# Shaping a minibinder against Brucella BruAb1_0366

Target, invasion protein B homolog BruAb1_0366 from Brucella abortus biovar 1: ASLPGGASTLQETYQDWTVSCQSQKDTTACVMRQEQSSAQTGQRVLTAELRNVAGGKVDGVLLMPFGLDLAKGASLKIDDTAGPNLTFSTCLPQGCLAPVSFDAKQVAALKSGTNINVTTTALSPSQPVAFKISLKGFGAALDRIQALTK

Starting binder, 80 residues: GKYTLTIFPFRDENGKPVVALILEDEDGTYYAAPPFVPEDDKERKEKVLWLVQLFRRWFGDDLEVKIEAEDEDEYEDFLN

The two are predicted to dock like this:
């Protein structure tokens, strides 16, 4: 598939999600992304970058701030329904990466849900740290990516 | 500082497509992640293109990207 008008790039916003696509040769790659910043500091505190993959699945990465107890990973819930548990893979200068995968059943929950609730643990002092990833516009963004990459 | 991302699309010992990546800073510090395992070759190409754009978004002008593949023609123009 190609992008509208034969463009090599596309960016569209669906409520809290931004769809970004790049097309090169016969390959088109699209992502849906959300970046959250602290209201107090203005600094980026979480970035989600998610992709449509075969079988109705979604995968990608979360980039989370430094200072977390990486050995304890991250626990996700889609609203109140259990989601995947994540292991941090590495830390980059911009933050620490946790790969994420959602199966087709979880994707259905994402499309009908309100938030992904991410629970982590601060390293010192050791205490829970929570993040919310809004699902407003998630379904529309995913549907758009699927249409663009068909 | 300046960073170099090298993306390695290859096949594992069972012939399955894999994408590995290594980030290096100008001081020689390496940041590596476990390889990604796409479902098929089409998804591997899509993942490589996504990774190029992801890291360019995160690092801006401070990033050089390389793709080191057995079939370099497969990824021609991905860095344009």
């Amino acid at each position: 598939a190609s992008l509208p008008g034969g463009a090599s790039t596309l960016q569209e916003t669906y409520q809290d999600w931004t769809v970004s696509c790049q097309s090169q040769k016969d390959t088109t790659a699209c992502v849906m992304r959300q970046e959250q910043s602290s209201a107090q500091t203005g600094q980026r505190v979480l970035t989600a970058e998610l992709r449509n993959v075969a079988g109705g699945k979604v995968d990608g990465v979360l980039l989370m701030p430094f200072g977390l107890d990486l050995a304890k990973g991250a626990s996700l819930k889609i609203d109140d329904t259990a989601g995947p548990n994540l292991t941090f893979s590495t830390c980059l200068p911009q933050g620490c990466l946790a790969p994420v995968s959602f199966d087709a059943k979880q994707v259905a929950a994402l499309k009908s849900g309100t938030n992904i609730n991410v629970t982590t643990t601060a390293l010192s002092p050791s205490q829970p740290v929570a993040f919310k990833i809004s699902l407003k516009g998630f379904g529309a963004a995913l549907d758009r990516i699927q249409a663009l990459t068909k | 500082g300046k960073y170099t991302l090298t993306i390695f699309p290859f096949r594992d010992e069972n012939g399955k497509p894999v994408v590995a990546l290594i980030l290096e800073d100008e001081d020689g510090t390496y940041y590596a992640a476990p390889p990604f395992v796409p479902e098929d070759d089409k998804e591997r190409k899509e993942k490589v293109l996504w990774l190029v754009q992801l890291f360019r978004r995160w690092f801006g002008d401070d990033l050089e990207v390389k793709i080191e593949a057995e079939d370099e023609d497969e990824y021609e123009d991905f860095l344009n």

The site is mostly β-strand surface. The binder's first helix runs across target Gln22, Ala29 and Val31, passes charged target Glu49, Arg51 and Asp59, and reaches a hydrophobic patch around target Leu92. All structures and binding effects described here come from computational prediction, not from experiments.

Changes always refer to the binder, and target residues are labelled as such. Each design is built on and compared with the running best, initially the starting binder.

## The central strands and their flanks

Problem 1. Binder Ala32 makes a backbone hydrogen bond to target Thr90, Phe36 has no lasting contact, and Lys47 pairs with target Asp59 beside target Arg51. What follows from p.Ala32Pro, p.Phe36Trp and p.Lys47Thr?

Solution. The modelled interface improves greatly, making this the running best. Trp36 lies against target Asp59, Gly60 and Val61, Thr47 hydrogen-bonds to target Arg51, and Pro32 bonds through the backbone to target Ser89. Added buried surface and relief of charge repulsion may both help, though no change is tested alone.

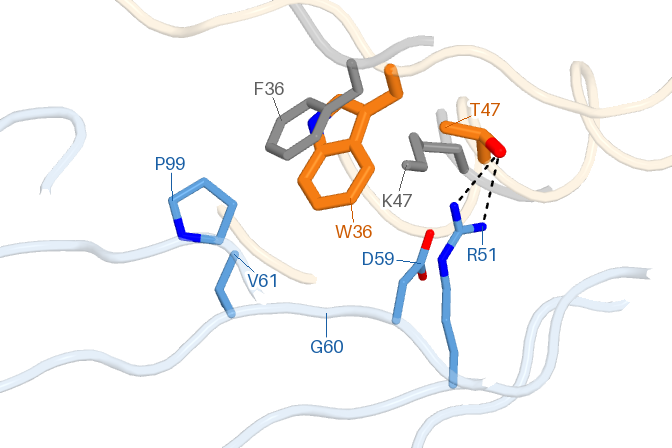
Changes p.Phe36Trp and p.Lys47Thr near target Arg51, Asp59 and Val61, with old side chains gray, new ones orange and target residues blue. Only one of the repeated predictions is pictured each time, with dashes for its possible hydrogen bonds; the description keeps to bonds found in a majority of the models.

Problem 2. Binder Leu49 rests on target Gln22, Gln24, Thr27 and Ala29, while Phe59 covers target Leu92, Pro93 and Gln94. How do p.Leu49Ser and p.Phe59Leu fare?

Solution. The calculation strongly disfavors them. Ser49 loses steady contact, and Leu59 keeps only target Pro93. Both smaller side chains probably leave useful surface uncovered.

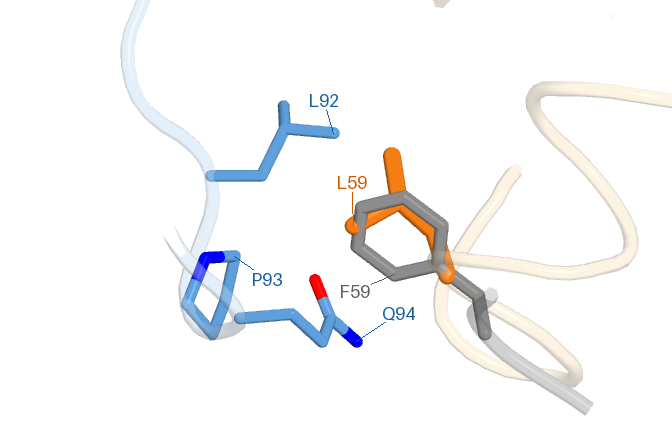
Change p.Phe59Leu beside target Leu92, Pro93 and Gln94.

Problem 3. Binder Ala33 grazes target Ser89, Trp36 covers target Asp59 through Val61, and Trp58 meets target Val61, Leu63, Leu92, Gln94 and Leu97. What do p.Ala33Phe, p.Trp36Lys and p.Trp58Phe do?

Solution. The calculation is about indifferent, so the running best stays. Lys36 disengages, but Phe33 reaches target Val61 and Pro99, and Phe58 retains the target leucines. One new ring may compensate for another's removal.

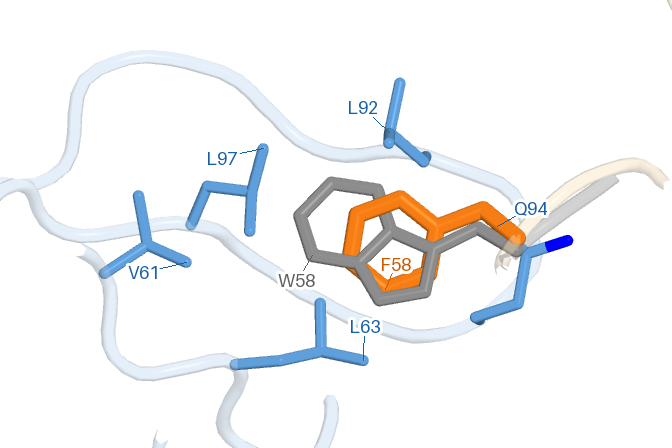
Change p.Trp58Phe among target Leu63, Leu92 and Leu97.

Problem 4. Binder Leu49 and Gln53 both touch target Gln22, with Leu49 also covering target Gln24, Thr27 and Ala29. What is the effect of p.Leu49His and p.Gln53Met?

Solution. The modelled interface deteriorates sharply. His49 hydrogen-bonds to target Gln22 but leaves target Thr27, while Met53 adds target Cys21 and Ala29. A polar ring may be a poor substitute for leucine's nonpolar branches.

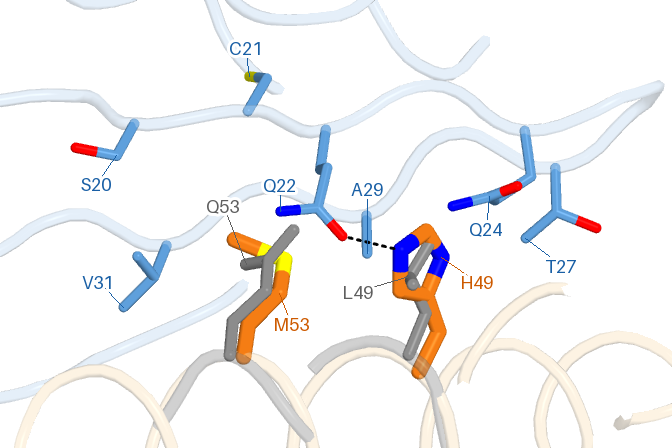
Changes p.Leu49His and p.Gln53Met near target Gln22, Gln24 and Ala29.

Problem 5. Binder Gln53 touches target Gln22, whereas Arg11 and Glu72 have no stable target partners. What happens with p.Arg11Lys, p.Gln53Met and p.Glu72Lys?

Solution. This design is slightly favored and becomes the running best. Neither lysine engages the target, while Met53 stretches over target Ser20, Cys21, Gln22 and Ala29, plausibly supplying the gain. This points to His49 as the liability in design 4.

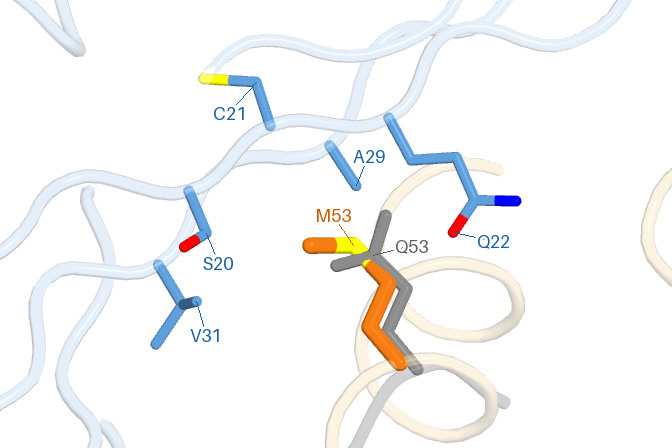
Change p.Gln53Met beside target Ser20, Cys21, Gln22 and Ala29.

## The rim and the charged surface

Problem 6. Binder Pro32 skims target Ser89 and Thr90, Glu39 touches target Ala54, and Lys42 hydrogen-bonds to the backbone of target Thr149. How do p.Pro32Tyr, p.Glu39Met and p.Lys42Tyr compare?

Solution. They are slightly disfavored. Tyr32 makes a backbone bond to target Thr90, Met39 keeps target Ala54, and Tyr42 shifts to target Thr27. Losing lysine's hydrogen bond may cost a little. Trp36 also loses contacts.

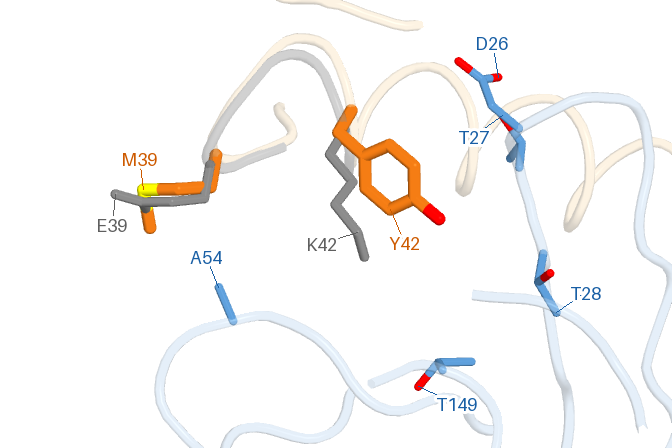
Changes p.Lys42Tyr and p.Glu39Met near target Thr27, Ala54 and Thr149.

Problem 7. Binder Pro34 touches target Ser89, Leu49 sits by target Gln24 and Ala29, and Arg57 leans against like-charged target Arg33. What comes of p.Pro34Ser, p.Leu49Met and p.Arg57Tyr?

Solution. The modelled interface deteriorates. Ser34 loses contact, although Met49 adds target Thr28 and Tyr57 hydrogen-bonds to target Glu35. Greater flexibility in both the loop and the side chain at 49 could outweigh those additions.

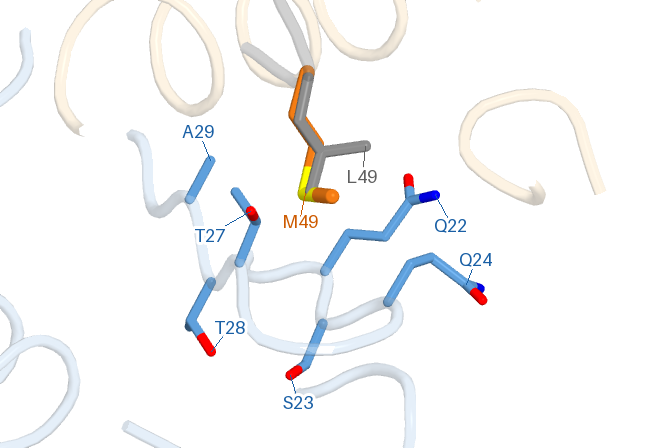
Change p.Leu49Met among target Gln22, Gln24, Thr27 and Ala29.

Problem 8. Binder Tyr31 contacts target Leu92, Leu54 contacts target Glu49, and Phe59 spans target Leu92 through Gln94. Where do p.Tyr31Asn, p.Leu54Arg and p.Phe59Leu lead?

Solution. The design is disfavored by the calculation. Arg54 forms a salt bridge with target Glu49, but Asn31 only brushes target Ser89 and Leu59 retains just target Leu92. As in design 2, lost aromatic coverage is a plausible cause.

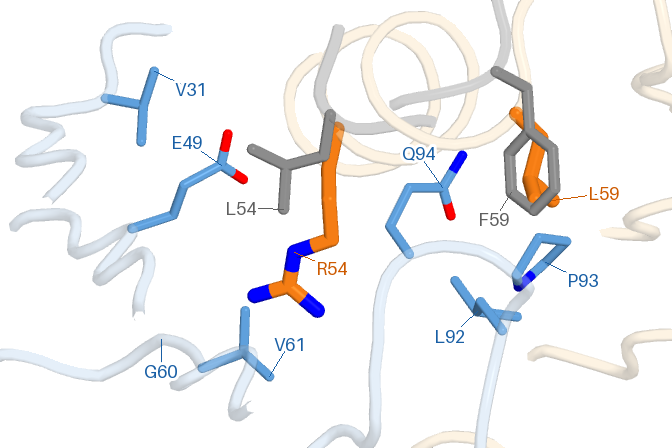
Changes p.Phe59Leu and p.Leu54Arg near target Glu49, Leu92 and Pro93.

## Along the binder's helix

Problem 9. Binder Glu43 touches target Val53 and bonds to the backbone of target Ala54. Met53 spans the strands around target Gln22, and Trp58 covers the target leucine patch and bonds to target Glu49. What results from p.Glu43Leu, p.Met53Val and p.Trp58Arg?

Solution. The modelled interface deteriorates greatly. Leu43 loses the hydrogen bond, and Val53 reaches only target Gln22. Arg58 pairs with target Glu35 and Glu49 but approaches target Arg44. Reduced packing and a charge beside hydrophobic surface may share the blame.

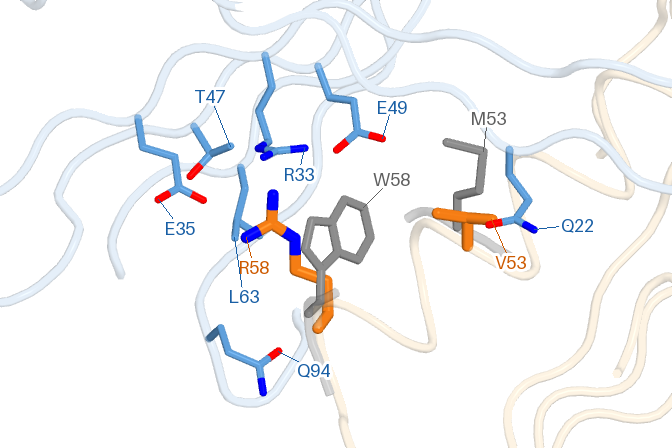
Changes p.Trp58Arg and p.Met53Val near target Gln22, Glu35, Glu49 and Leu63.

Problem 10. Binder Glu46 sits loosely near target Thr27 and Thr28, while Trp58 contacts target Glu49, Val61, Gln94 and the leucine patch. How does the calculation treat p.Glu46Gln and p.Trp58Leu?

Solution. It slightly favors them, and both enter the running best. Gln46 rests on target Thr27 and hydrogen-bonds to the backbone of target Thr28. Leu58 keeps only a backbone bond to target Gln94, while binder Trp50 now bonds to target Glu49. Glutamine can donate hydrogen bonds where glutamate cannot, which may offset the lost ring contacts.

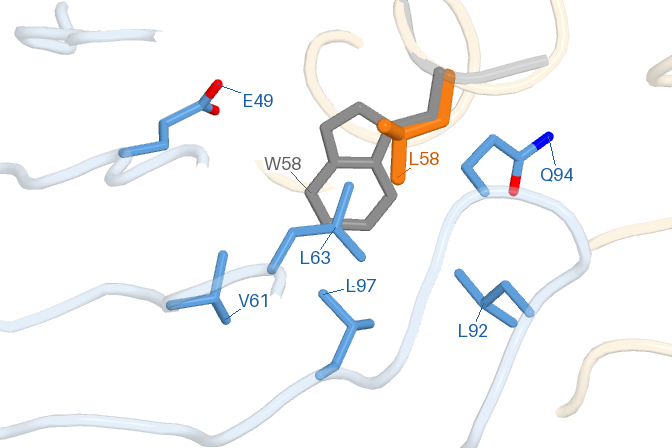
Change p.Trp58Leu near target Glu49, Leu63, Leu92 and Gln94.

Problem 11. Binder Glu43 and Gln46 bond to the backbones of target Ala54 and Thr28, respectively. What do p.Glu43Asp and p.Gln46Glu bring?

Solution. The pair is disfavored. Asp43 gains a salt bridge to target Arg51, but both backbone bonds disappear. Reach at 43 and a donor at 46 may matter more than the new charge pair.

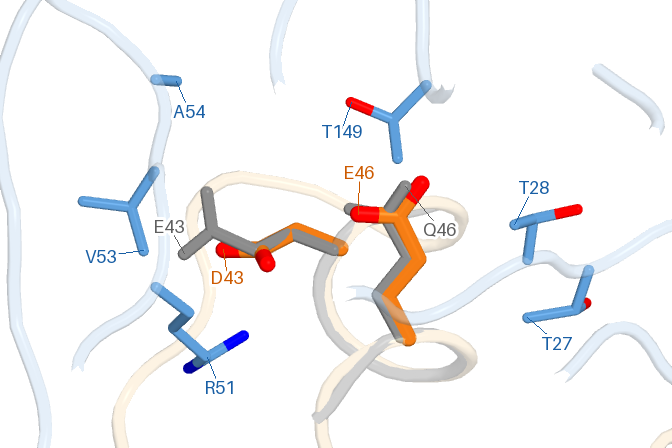
Changes p.Gln46Glu and p.Glu43Asp near target Thr28, Arg51 and Ala54.

## Outer positions and the edges of the site

Problem 12. Binder Ile22 and Tyr30 lack steady target contacts, and Asp73 makes a backbone bond to target Lys25. What follows from p.Ile22Met, p.Tyr30Ile and p.Asp73Glu?

Solution. The modelled interface holds about level, and the running best stays. Met22 and Ile30 remain unengaged. Glu73 preserves the bond, as expected if it depends little on the side chain.

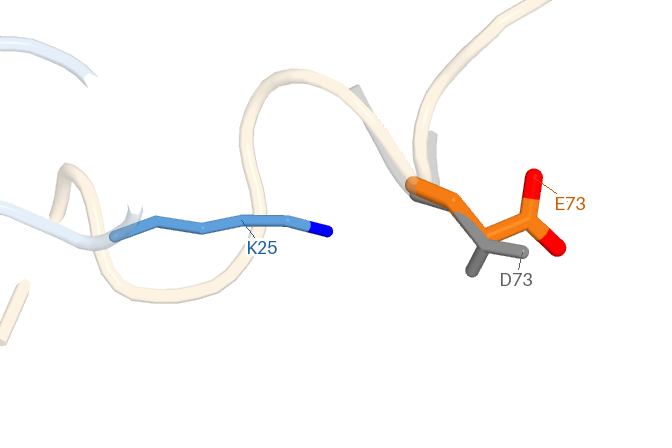
Change p.Asp73Glu beside target Lys25.

Problem 13. Binder Pro38, Asp41 and Glu64 have no regular target partners. How do p.Pro38Ala, p.Asp41Lys and p.Glu64Thr fare?

Solution. The calculation shows no real preference, so none is kept. The replacements also make no steady contact. Trp36 slips from target Asp59 and Gly60, suggesting that these particular contacts are dispensable.

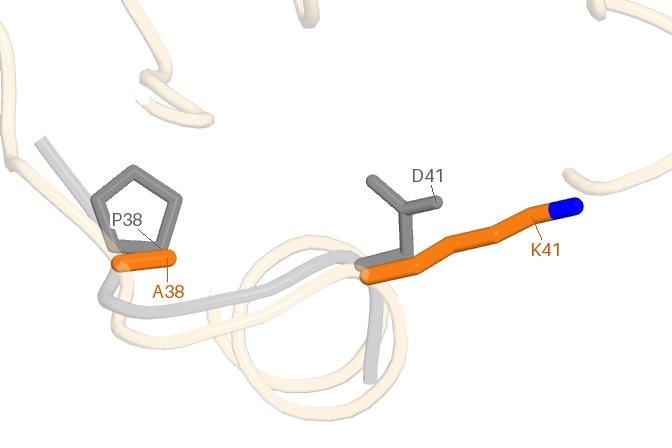
Changes p.Pro38Ala and p.Asp41Lys, with no target residue close enough to draw.

Problem 14. Binder Phe55 grazes target Leu92, and Phe78 lies against target Gln24 and Thr27. What happens with p.Phe55Ile and p.Phe78Asn?

Solution. The design is strongly disfavored. Ile55 has no steady contact, and Asn78 scarcely reaches target Gln24. Losing the ring at 78 probably costs packing, while Phe55 might support the binder's own fold. The two effects cannot be separated here.

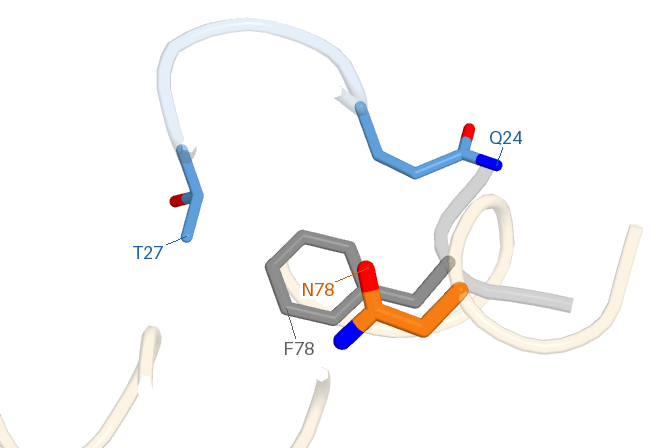
Change p.Phe78Asn beside target Gln24 and Thr27.

Problem 15. Binder Gln46 bonds to the backbone of target Thr28, and Thr47 bonds to target Arg51. What is the effect of restoring the starting residues with p.Gln46Glu and p.Thr47Lys?

Solution. The modelled interface deteriorates. Both hydrogen bonds vanish, and Lys47 regains its salt bridge to target Asp59 while approaching like-charged target Arg51. Neutral polar side chains appear better suited to this pair of positions.

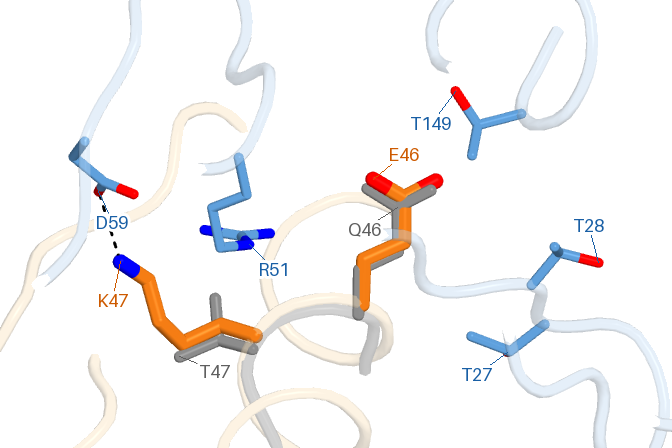
Changes p.Gln46Glu and p.Thr47Lys near target Thr28, Arg51 and Asp59.

Problem 16. Binder Lys42 brushes target Thr149 and Lys150, Glu74 skims target Lys25, and Asp77 grazes target Gln24. What comes of p.Lys42Trp, p.Glu74Asp and p.Asp77Tyr?

Solution. The calculation disfavors them. Trp42 meets target Asp26, Tyr77 hydrogen-bonds along target Lys25 through Thr27, and Asp74 disengages. However, Lys45 loses its salt bridge to target Asp26, and Phe78 leaves target Gln24 and Thr27. The new rings may displace more useful interactions.

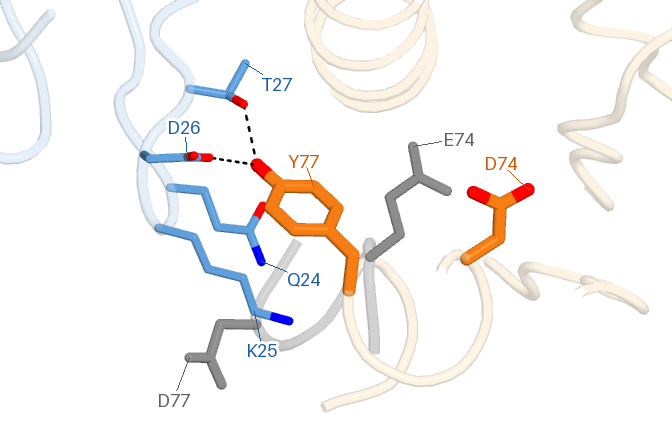
Changes p.Asp77Tyr and p.Glu74Asp near target Gln24 through Thr27, with the old binder overlaid on the new pose.

Problem 17. Binder Tyr31 lightly touches target Thr90 and Cys91, Leu54 contacts target Val61, and Asp73 makes a backbone bond to target Lys25. Where do p.Tyr31Ile, p.Leu54His and p.Asp73Trp lead?

Solution. The calculation finds a near tie, leaving the running best in place. Ile31 stays marginal, Trp73 keeps the backbone bond, and His54 hydrogen-bonds to target Glu49. Trp36 loses target Asp59 through Val61, so that loss need not explain the setbacks it accompanies elsewhere.

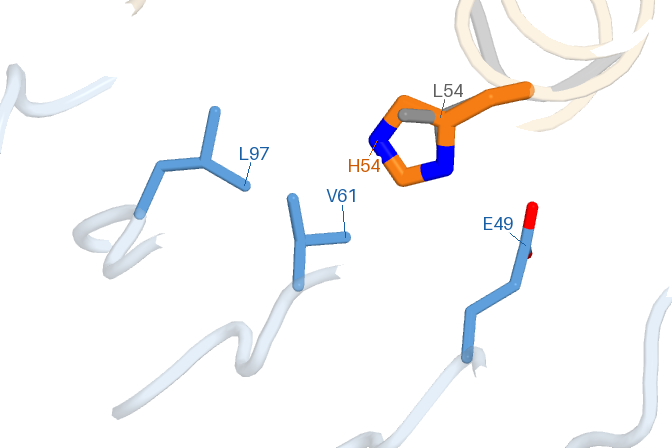
Change p.Leu54His near target Glu49, Val61 and Leu97.

## The whole interface

Design 10 is the overall best, strongly favored over the start and with a confidently predicted interface. It carries p.Arg11Lys, p.Ala32Pro, p.Phe36Trp, p.Glu46Gln, p.Lys47Thr, p.Gln53Met, p.Trp58Leu and p.Glu72Lys.

Final binder: GKYTLTIFPFKDENGKPVVALILEDEDGTYYPAPPWVPEDDKERKQTVLWLVMLFRRLFGDDLEVKIEAEDKDEYEDFLN

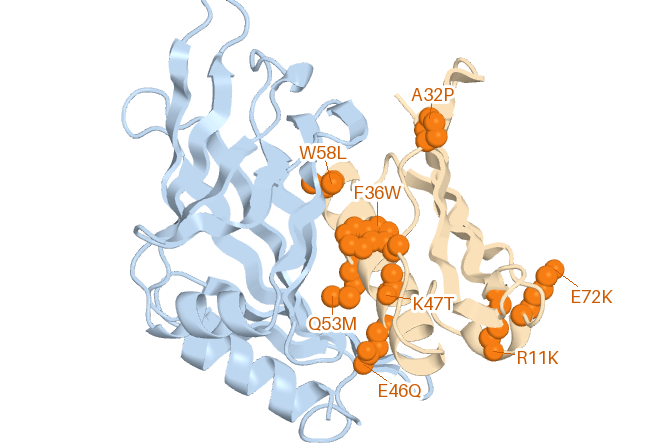
The final complex, with the target pale blue, the binder pale orange and side chains that differ from the start as orange spheres.

The predictions favor nonpolar coverage on both flanks of the site, although the grouped changes make each assignment an inference. Binder Leu49, Met53 and Phe78 cover the region from target Cys21 to Ala29, while aromatic Phe59 covers target Leu92 through Gln94. A loop aromatic such as Trp36 appears useful near target Val61, and Phe55 is worth retaining.

Between the flanks, the favored designs use well-placed hydrogen bonds: binder Glu43 and Gln46 to the target backbone, and neutral Thr47 to target Arg51. Binder position 58 accommodates tryptophan, phenylalanine or leucine, and position 73 tolerates very different side chains.

The predictions argue against replacing Leu49, removing the rings at 59 and 78, placing charges at 46, 47 or 58, and crowding the loop around target Asp26. They favor preserving the existing packing and hydrogen bonds over trading them for extra salt bridges.